The target is a FeoA domain protein from Eubacteriales.

Target sequence: MKGNMKKLSEADNGEQGVICEIQGDTRFLSRVTSIGLTIGCPVTVLQNEKKHPVLLYSRDTMVALNREECERIQIGGEGK

Starting nanobody, numbered sequentially along the chain: EVQLVESGGGLVQPGGSLRLSCAASRFTIGDRWMYWVRQAPGKGLEWVSEISPDGDEKKYPDSVKGRFTISRDNAKNTLYLQMNSLRPEDTAVYYCAADENGASDYYDLTGPVYRGQGTLVTVSS

Modelled complex:
Amino acid sequence: MKGNMKKLSEADNGEQGVICEIQGDTRFLSRVTSIGLTIGCPVTVLQNEKKHPVLLYSRDTMVALNREECERIQIGGEGK
Amino acid sequence: EVQLVESGGGLVQPGGSLRLSCAASRFTIGDRWMYWVRQAPGKGLEWVSEISPDGDEKKYPDSVKGRFTISRDNAKNTLYLQMNSLRPEDTAVYYCAADENGASDYYDLTGPVYRGQGTLVTVSS
């Protein structure tokens, strides 16, 4: 599992993956889930530039996440 | 309800130029990061550009850097994309996008990003 996992904050522009781990307390998990980001969810990282929120695409929806939150979400494999 | 309307697309020859506009209504773009994304036929969305609320910071992927310029006119509530040296691979529907919560919320999880209906750019000889 860990061999192919990386933090969402480390993904390149255009990189695709599947959420495999979300680390955080109950409040964080509830927030992430409420915007549709759950384990097993395919995502594309549209834009990841330092100092900026990460722009994601998943299930026909674009979502912005701050970098600290992306540090807590891991993706693995190709979600396509 | 929030509405983003893209315009300025069309058919252009390789090497040509187009300027896209995105007019916003029922919200103010001046406090938001704004984005251009595109979708080529049969492909997924690709990020094309972003611009800070005050316009001081602009970013592009290597695929368009040096050819595309994002700009904004907050007084007119309008976002622009100047596209020069167009190539056939730039053919796509172009969308402007804005985050839902504005600049004051960008440090927190902000949820969905709104986009318009898109404007088609076709680069073909």
């Amino acid at each position: 599992m860990k061999g192919n996992m990386k933090k969402l904050s480390e993904a390149d522009n255009g990189e695709q993956g599947v959420i495999c781990e979300i680390q955080g307390d109950t409040r964080f998990l509830s927030r992430v889930t409420s915007i549709g980001l759950t384990i097993g969810c395919p995502v594309t990282v549209l834009q990841n530039e330092k100092k900026h929120p990460v722009l994601l695409y998943s299930r026909d929806t674009m979502v912005a996440l701050n970098r600290e939150e992306c540090e807590r979400i891991q993706i693995g494999g190709e979600g396509k | 309800e929030v509405q983003l309307v893209e315009s300025g697309g069309g058919l252009v020859q390789p090497g040509g130029s187009l300027r896209l506009s995105c007019a916003a209504s029922r919200f103010t773009i001046g406090d938001r990061w704004m984005y251009w994304v595109r979708q080529a036929p049969g492909k997924g969305l690709e990020w094309v550009s972003e611009i800070s609320p005050d316009g001081d910071e602009k970013k592009y992927p290597d695929s368009v850097k040096g050819r595309f310029t994002i700009s904004r006119d907050n007084a007119k509530n309008t976002l622009y994309l100047q596209m020069n040296s167009l190539r056939p691979e730039d053919t796509a529907v172009y969308y402007c996008a804005a985050d839902e919560n504005g600049a004051s919320d960008y440090y927190d999880l902000t949820g969905p990003v709104y986009r318009g209906q898109g404007t088609l750019v076709t680069v073909s000889s």

All structures and binding effects here are computed estimates that only experiments could confirm.

## Round 1: p.Tyr35Phe and p.Pro112Leu

The binder's Tyr35, in CDR1, rests against target Leu55, while Pro112, in CDR3, grazes target Met62 and Val63. Together, p.Tyr35Phe and p.Pro112Leu leave predicted binding about the same, and neither is kept.

Phe35 only brushes Leu55, and Leu112 makes glancing contact with target Ile35 and Thr61 through Val63. Nearby CDR3 residues gain contacts with target Lys51, His52 and Pro53, but contacts with target Asn13 and Arg31 disappear, so the changes may cancel.

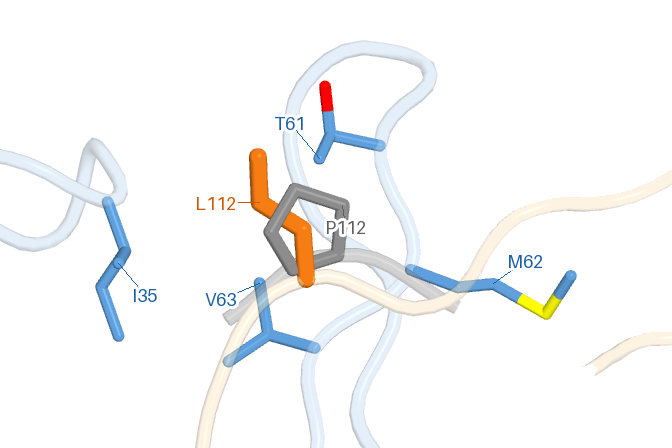
The p.Pro112Leu edit, with the old side chain in gray, the new one in orange, and target Ile35, Thr61, Met62 and Val63 in blue. These views use one predicted model apiece and draw its polar contacts as dashes; the text follows the consensus of the predictions, so the two can differ.

## Round 2: p.Thr28Lys

Binder Thr28, in CDR1, has no lasting contact with the target. Adding a positive charge through p.Thr28Lys is computed to be neutral, so the starting nanobody remains the best design so far. Lys28 finds no partner either, which probably explains the result despite a few contact shifts elsewhere.

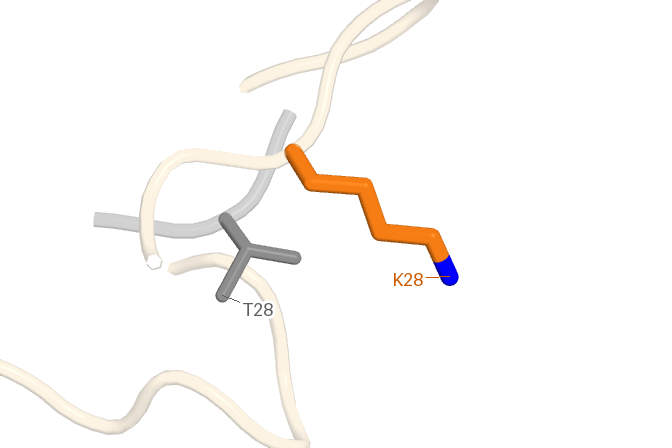
The p.Thr28Lys edit, with no target residue near enough to draw.

## Round 3: p.Ala97Ile and p.Tyr107Gln

In CDR3, Ala97 skims target Met62, and Tyr107 makes a backbone hydrogen bond to target Asn66. The combination of p.Ala97Ile and p.Tyr107Gln is predicted to diminish binding and is dropped. The variant cannot be placed reliably on the target, so contacts offer no explanation, and neither edit can be singled out.

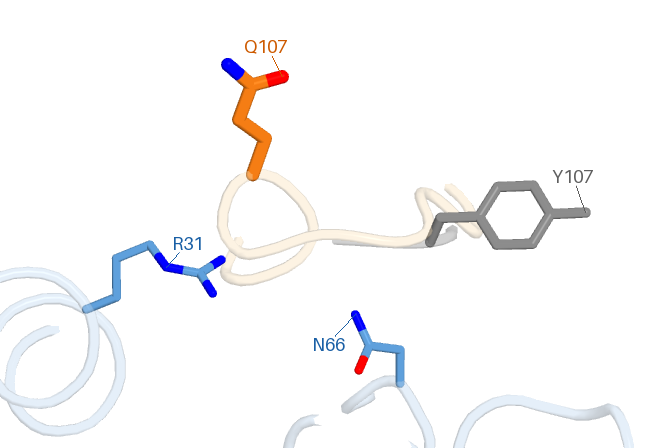
The p.Tyr107Gln edit, laid onto the earlier design's pose, with target Arg31 and Asn66.

## Round 4: p.Trp33Phe and p.Asp99Leu

Trp33, in CDR1, lies against target His52, whereas Asp99, in CDR3, has no consistent target partner. Here p.Trp33Phe shrinks an aromatic side chain and p.Asp99Leu trades a charge for a hydrophobic group. The pair is computed to be strongly favorable and gives the best design so far.

Phe33 meets both His52 and Pro53 of the target, and Leu99 just reaches target Ala64. The smaller ring may fit more closely, and leucine may be easier to bury than an aspartate, but this round cannot separate the two effects.

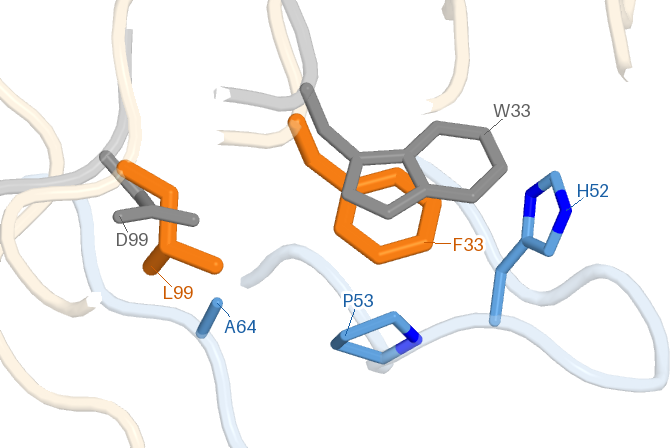
The p.Trp33Phe and p.Asp99Leu edits beside target His52, Pro53 and Ala64.

## Round 5: p.Ser52Ala

The binder's Ser52, in CDR2, makes no persistent target contact, and p.Ser52Ala removes its hydroxyl. This edit is favored by the calculation and carried forward. Ala52 lightly touches target His52. That contact hardly explains the gain, though shedding a polar group at the edge of the interface could help.

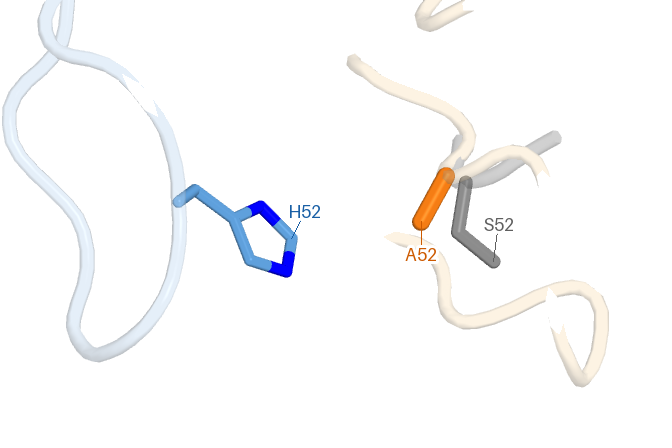
The binder's p.Ser52Ala edit next to target His52.

## Round 6: p.Asp108Phe

In the best design so far, CDR3 residue Asp108 forms a salt bridge with target Arg31 and a hydrogen bond with target Asn66, while sitting near the like charge of target Glu69. The p.Asp108Phe edit is computed to be unfavorable, and aspartate stays.

Phe108 has no stable hold on the target. Binder Leu109 also loses its backbone hydrogen bond to Asn66, and binder Thr110 its contact with Arg31. These losses likely outweigh any relief from charge repulsion.

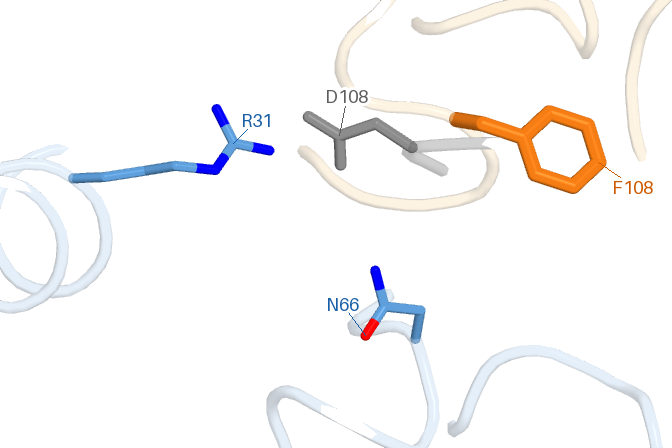
The p.Asp108Phe edit with target Arg31 and Asn66.

## Round 7: p.Glu50His

Glu50, in CDR2, hydrogen-bonds to target Gln47 and His52 and also leans on the latter. Introducing a ring through p.Glu50His is disfavored by the calculation, so the edit is discarded.

His50 keeps the bond to Gln47 and still touches His52, but no longer hydrogen-bonds to it. Binder Phe33 and Lys59 lose contacts with the same target loop. Despite some gains in CDR3, the carboxylate seems better suited to holding this patch together.

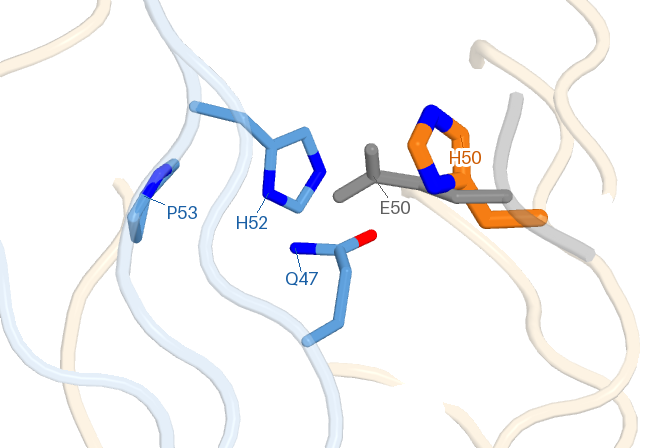
The p.Glu50His edit among target Gln47, His52 and Pro53.

## Round 8: p.Tyr107Phe and p.Gly111Arg

In CDR3, Tyr107 now only grazes target Asn66, and Gly111 shares a backbone-to-backbone hydrogen bond with target Ala64. Making p.Tyr107Phe and p.Gly111Arg together is predicted to diminish binding sharply, and both are set aside.

No dependable bound structure emerges. An arginine may not fit where glycine lets two backbones approach closely, but that is an inference, and the tyrosine edit may also contribute.

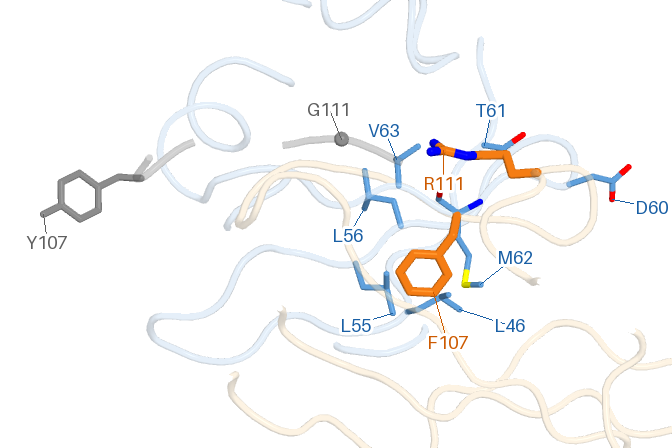
The p.Tyr107Phe and p.Gly111Arg edits, laid onto the earlier design's pose, with target residues including Leu55, Met62 and Val63.

## Round 9: p.Glu57Asp and p.Tyr107Lys

Binder Glu57, in CDR2, touches and hydrogen-bonds to target His52, while Tyr107, in CDR3, brushes target Asn66. Pairing p.Glu57Asp with p.Tyr107Lys is predicted to boost binding, and both edits join the best design so far.

The new residues repeat their predecessors' contacts. Elsewhere, binder Asp108 is no longer close to target Glu69, and binder Leu109 loses its backbone hydrogen bond to Asn66. Reduced repulsion or the shorter, less flexible acid could help, but neither edit can claim the gain alone.

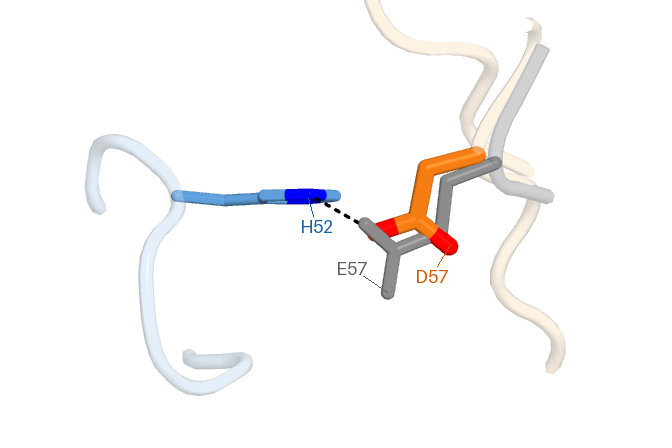
The p.Glu57Asp edit beside target His52.

## Round 10: p.Tyr35Phe

This time p.Tyr35Phe comes alone, removing the hydroxyl from the CDR1 ring that rests on target Leu55. The edit is computed to be unfavorable, so Tyr35 remains.

Phe35 still lies against Leu55, and binder Glu50 gains a contact with target Gln47, leaving the decline unexplained. The neutral result in round 1 may reflect its companion edit or its different parent design.

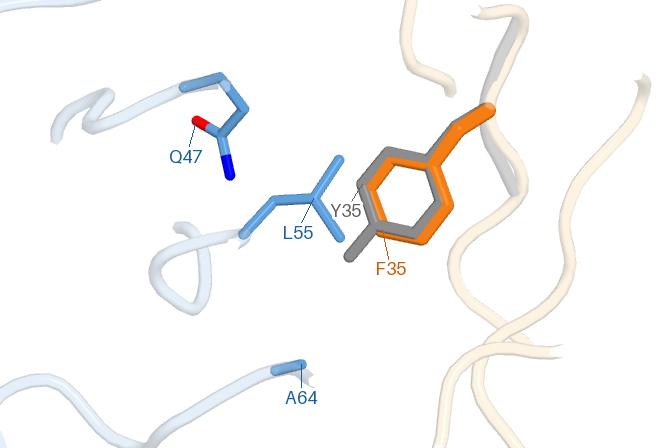
The p.Tyr35Phe edit with target Gln47, Leu55 and Ala64.

## Round 11: p.Leu109Ile and p.Thr110Met

In CDR3, Leu109 contacts target Pro53. Its neighbor Thr110 nestles against target Arg31, Leu65 and Glu69, hydrogen-bonding to Glu69 and the backbone of target Asn66. With p.Leu109Ile and p.Thr110Met, computed binding is essentially unchanged, and the pair is not adopted.

Ile109 reaches target Pro53, Leu65 and Asn66. Met110 adds contacts with target Phe28, Val32 and Ile35 but lacks threonine's hydrogen bonds. Broader hydrophobic contact may roughly repay the lost polar interactions.

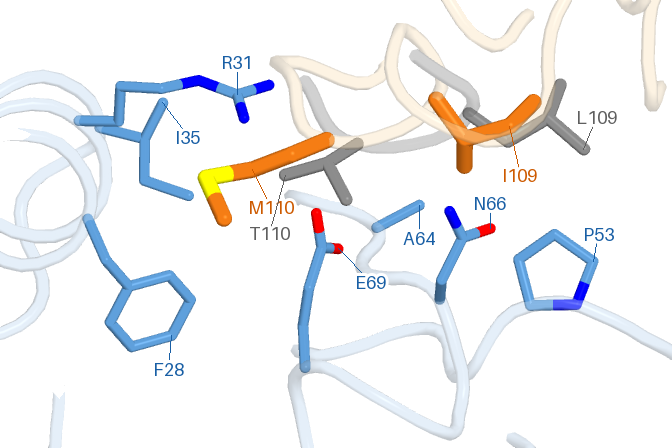
The p.Leu109Ile and p.Thr110Met edits with target residues including Phe28, Arg31, Pro53, Asn66 and Glu69.

## Round 12: p.Lys59Tyr

Lys59, in CDR2, runs alongside target Glu49 and His52. The calculation disfavors p.Lys59Tyr, and lysine is retained. Tyr59 touches the same residues, but binder Asp57 loses both its packing and its hydrogen bond with His52. The ring may displace that neighbor, and removing a positive charge near Glu49 may add to the cost.

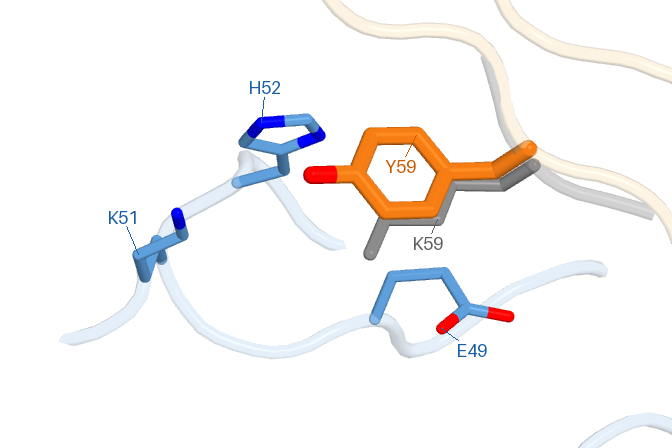
The p.Lys59Tyr edit near target Glu49, Lys51 and His52.

## Round 13: p.Leu109Ile

On its own, p.Leu109Ile moves the branch point of the CDR3 side chain that meets target Pro53. Predicted binding stays about level, and Leu109 is kept. Ile109 only skims target Pro53, Leu65 and Asn66, suggesting that this position tolerates either shape.

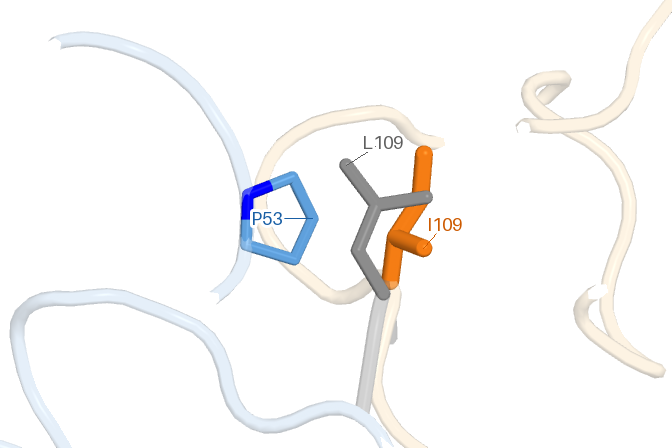
The p.Leu109Ile edit next to target Pro53.

## Round 14: p.Val113Leu

Val113, in CDR3, sits against target Leu55, Met62, Val63 and Ala64, and its backbone hydrogen-bonds to that of Met62. Lengthening it through p.Val113Leu is predicted to diminish binding, so valine stays.

Leu113 preserves all of those interactions, but binder Leu99 loses its packing against Ala64. The larger side chain may crowd a site that valine already fills.

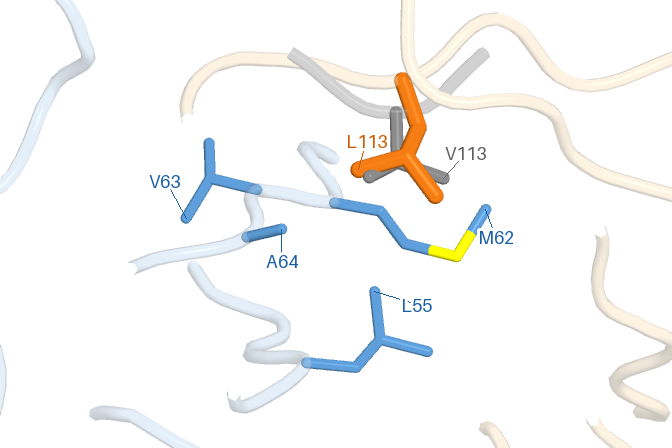
The p.Val113Leu edit against target Leu55, Met62, Val63 and Ala64.

## Round 15: p.Tyr35Ile and p.Ala52Leu

Binder Tyr35, in CDR1, contacts target Leu55, and binder Ala52, in CDR2, just reaches target His52. Combined, p.Tyr35Ile and p.Ala52Leu are computed to be neutral and are not carried forward.

The new isoleucine keeps the Leu55 contact, and Leu52 presses more fully on His52. Meanwhile binder Phe33, Leu99 and Thr110 lose interactions with target His52, Ala64 and Asn66, respectively. The gains and losses may balance.

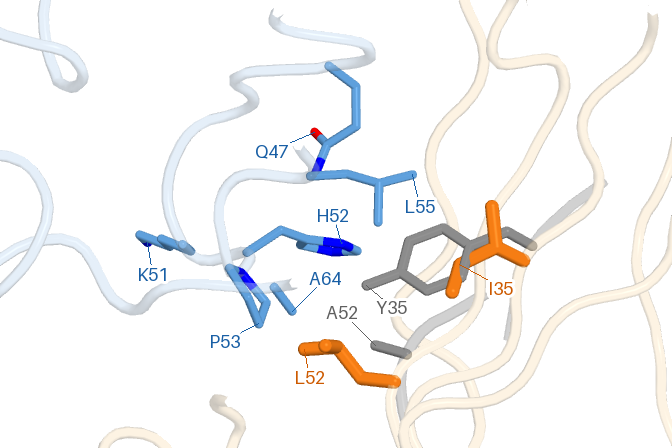
The p.Tyr35Ile and p.Ala52Leu edits with target residues including Gln47, His52, Leu55 and Ala64.

## Round 16: p.Phe33Trp

Phe33, in CDR1, lies against target His52 and Pro53, and p.Phe33Trp restores the starting residue. The reversal is disfavored by the calculation, so Phe33 remains.

Trp33 touches the same partners, so the contacts do not reveal why. Still, this isolated edit supports a contribution from phenylalanine in round 4, while leaving the share of Leu99 unknown.

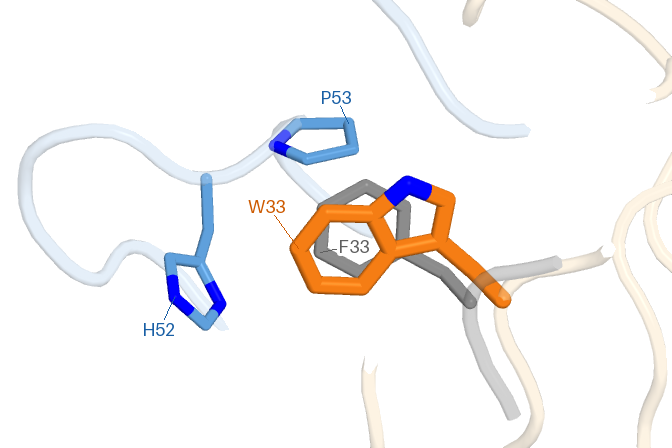
The p.Phe33Trp edit beside target His52 and Pro53.

## The resulting design

The best design overall comes from round 9 and carries p.Trp33Phe, p.Ser52Ala, p.Glu57Asp, p.Asp99Leu and p.Tyr107Lys. It is predicted to bind far better than the starting nanobody, with moderate confidence in the modelled interface.

Final sequence: EVQLVESGGGLVQPGGSLRLSCAASRFTIGDRFMYWVRQAPGKGLEWVSEIAPDGDDKKYPDSVKGRFTISRDNAKNTLYLQMNSLRPEDTAVYYCAALENGASDYKDLTGPVYRGQGTLVTVSS

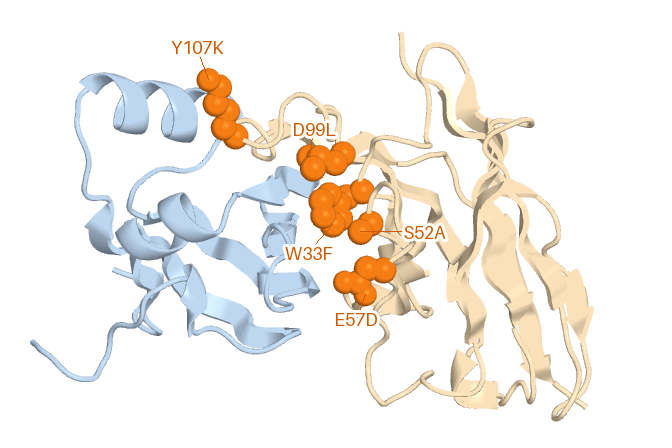
The whole complex, with the target in pale blue, the binder in pale orange and the side chains that differ from the start as orange spheres.

## What this target wants from a binder

The predictions favor a CDR3 that pairs its backbone with the target strand spanning Met62 to Ala64, using glycine at binder position 111 and a compact valine at 113. Binder Leu99 and Tyr35 cover target Ala64 and Leu55. Framework residues Val37, Leu45, Trp47 and Arg115 extend the interface over target residues including Leu46 and Met62, though their alternatives are untested.

Around target His52, the calculation prefers phenylalanine to tryptophan at binder position 33 and alanine to serine at 52, alongside hydrogen-bonding acids at 50 and 57 and lysine at 59. Binder positions 109 and 110 appear more permissive, accepting isoleucine at 109 with or without methionine at 110. Lys107 is favored in combination with Asp57.

The predictions argue against phenylalanine in place of binder Asp108 or Tyr35, histidine at 50, tyrosine at 59 and leucine at 113. Isoleucine at 97 and arginine at 111 are also suspect, though each is tested only alongside an edit at 107. Overall, the calculation favors side chains that fit without disturbing their neighbors, and added bulk alone brings no predicted gain.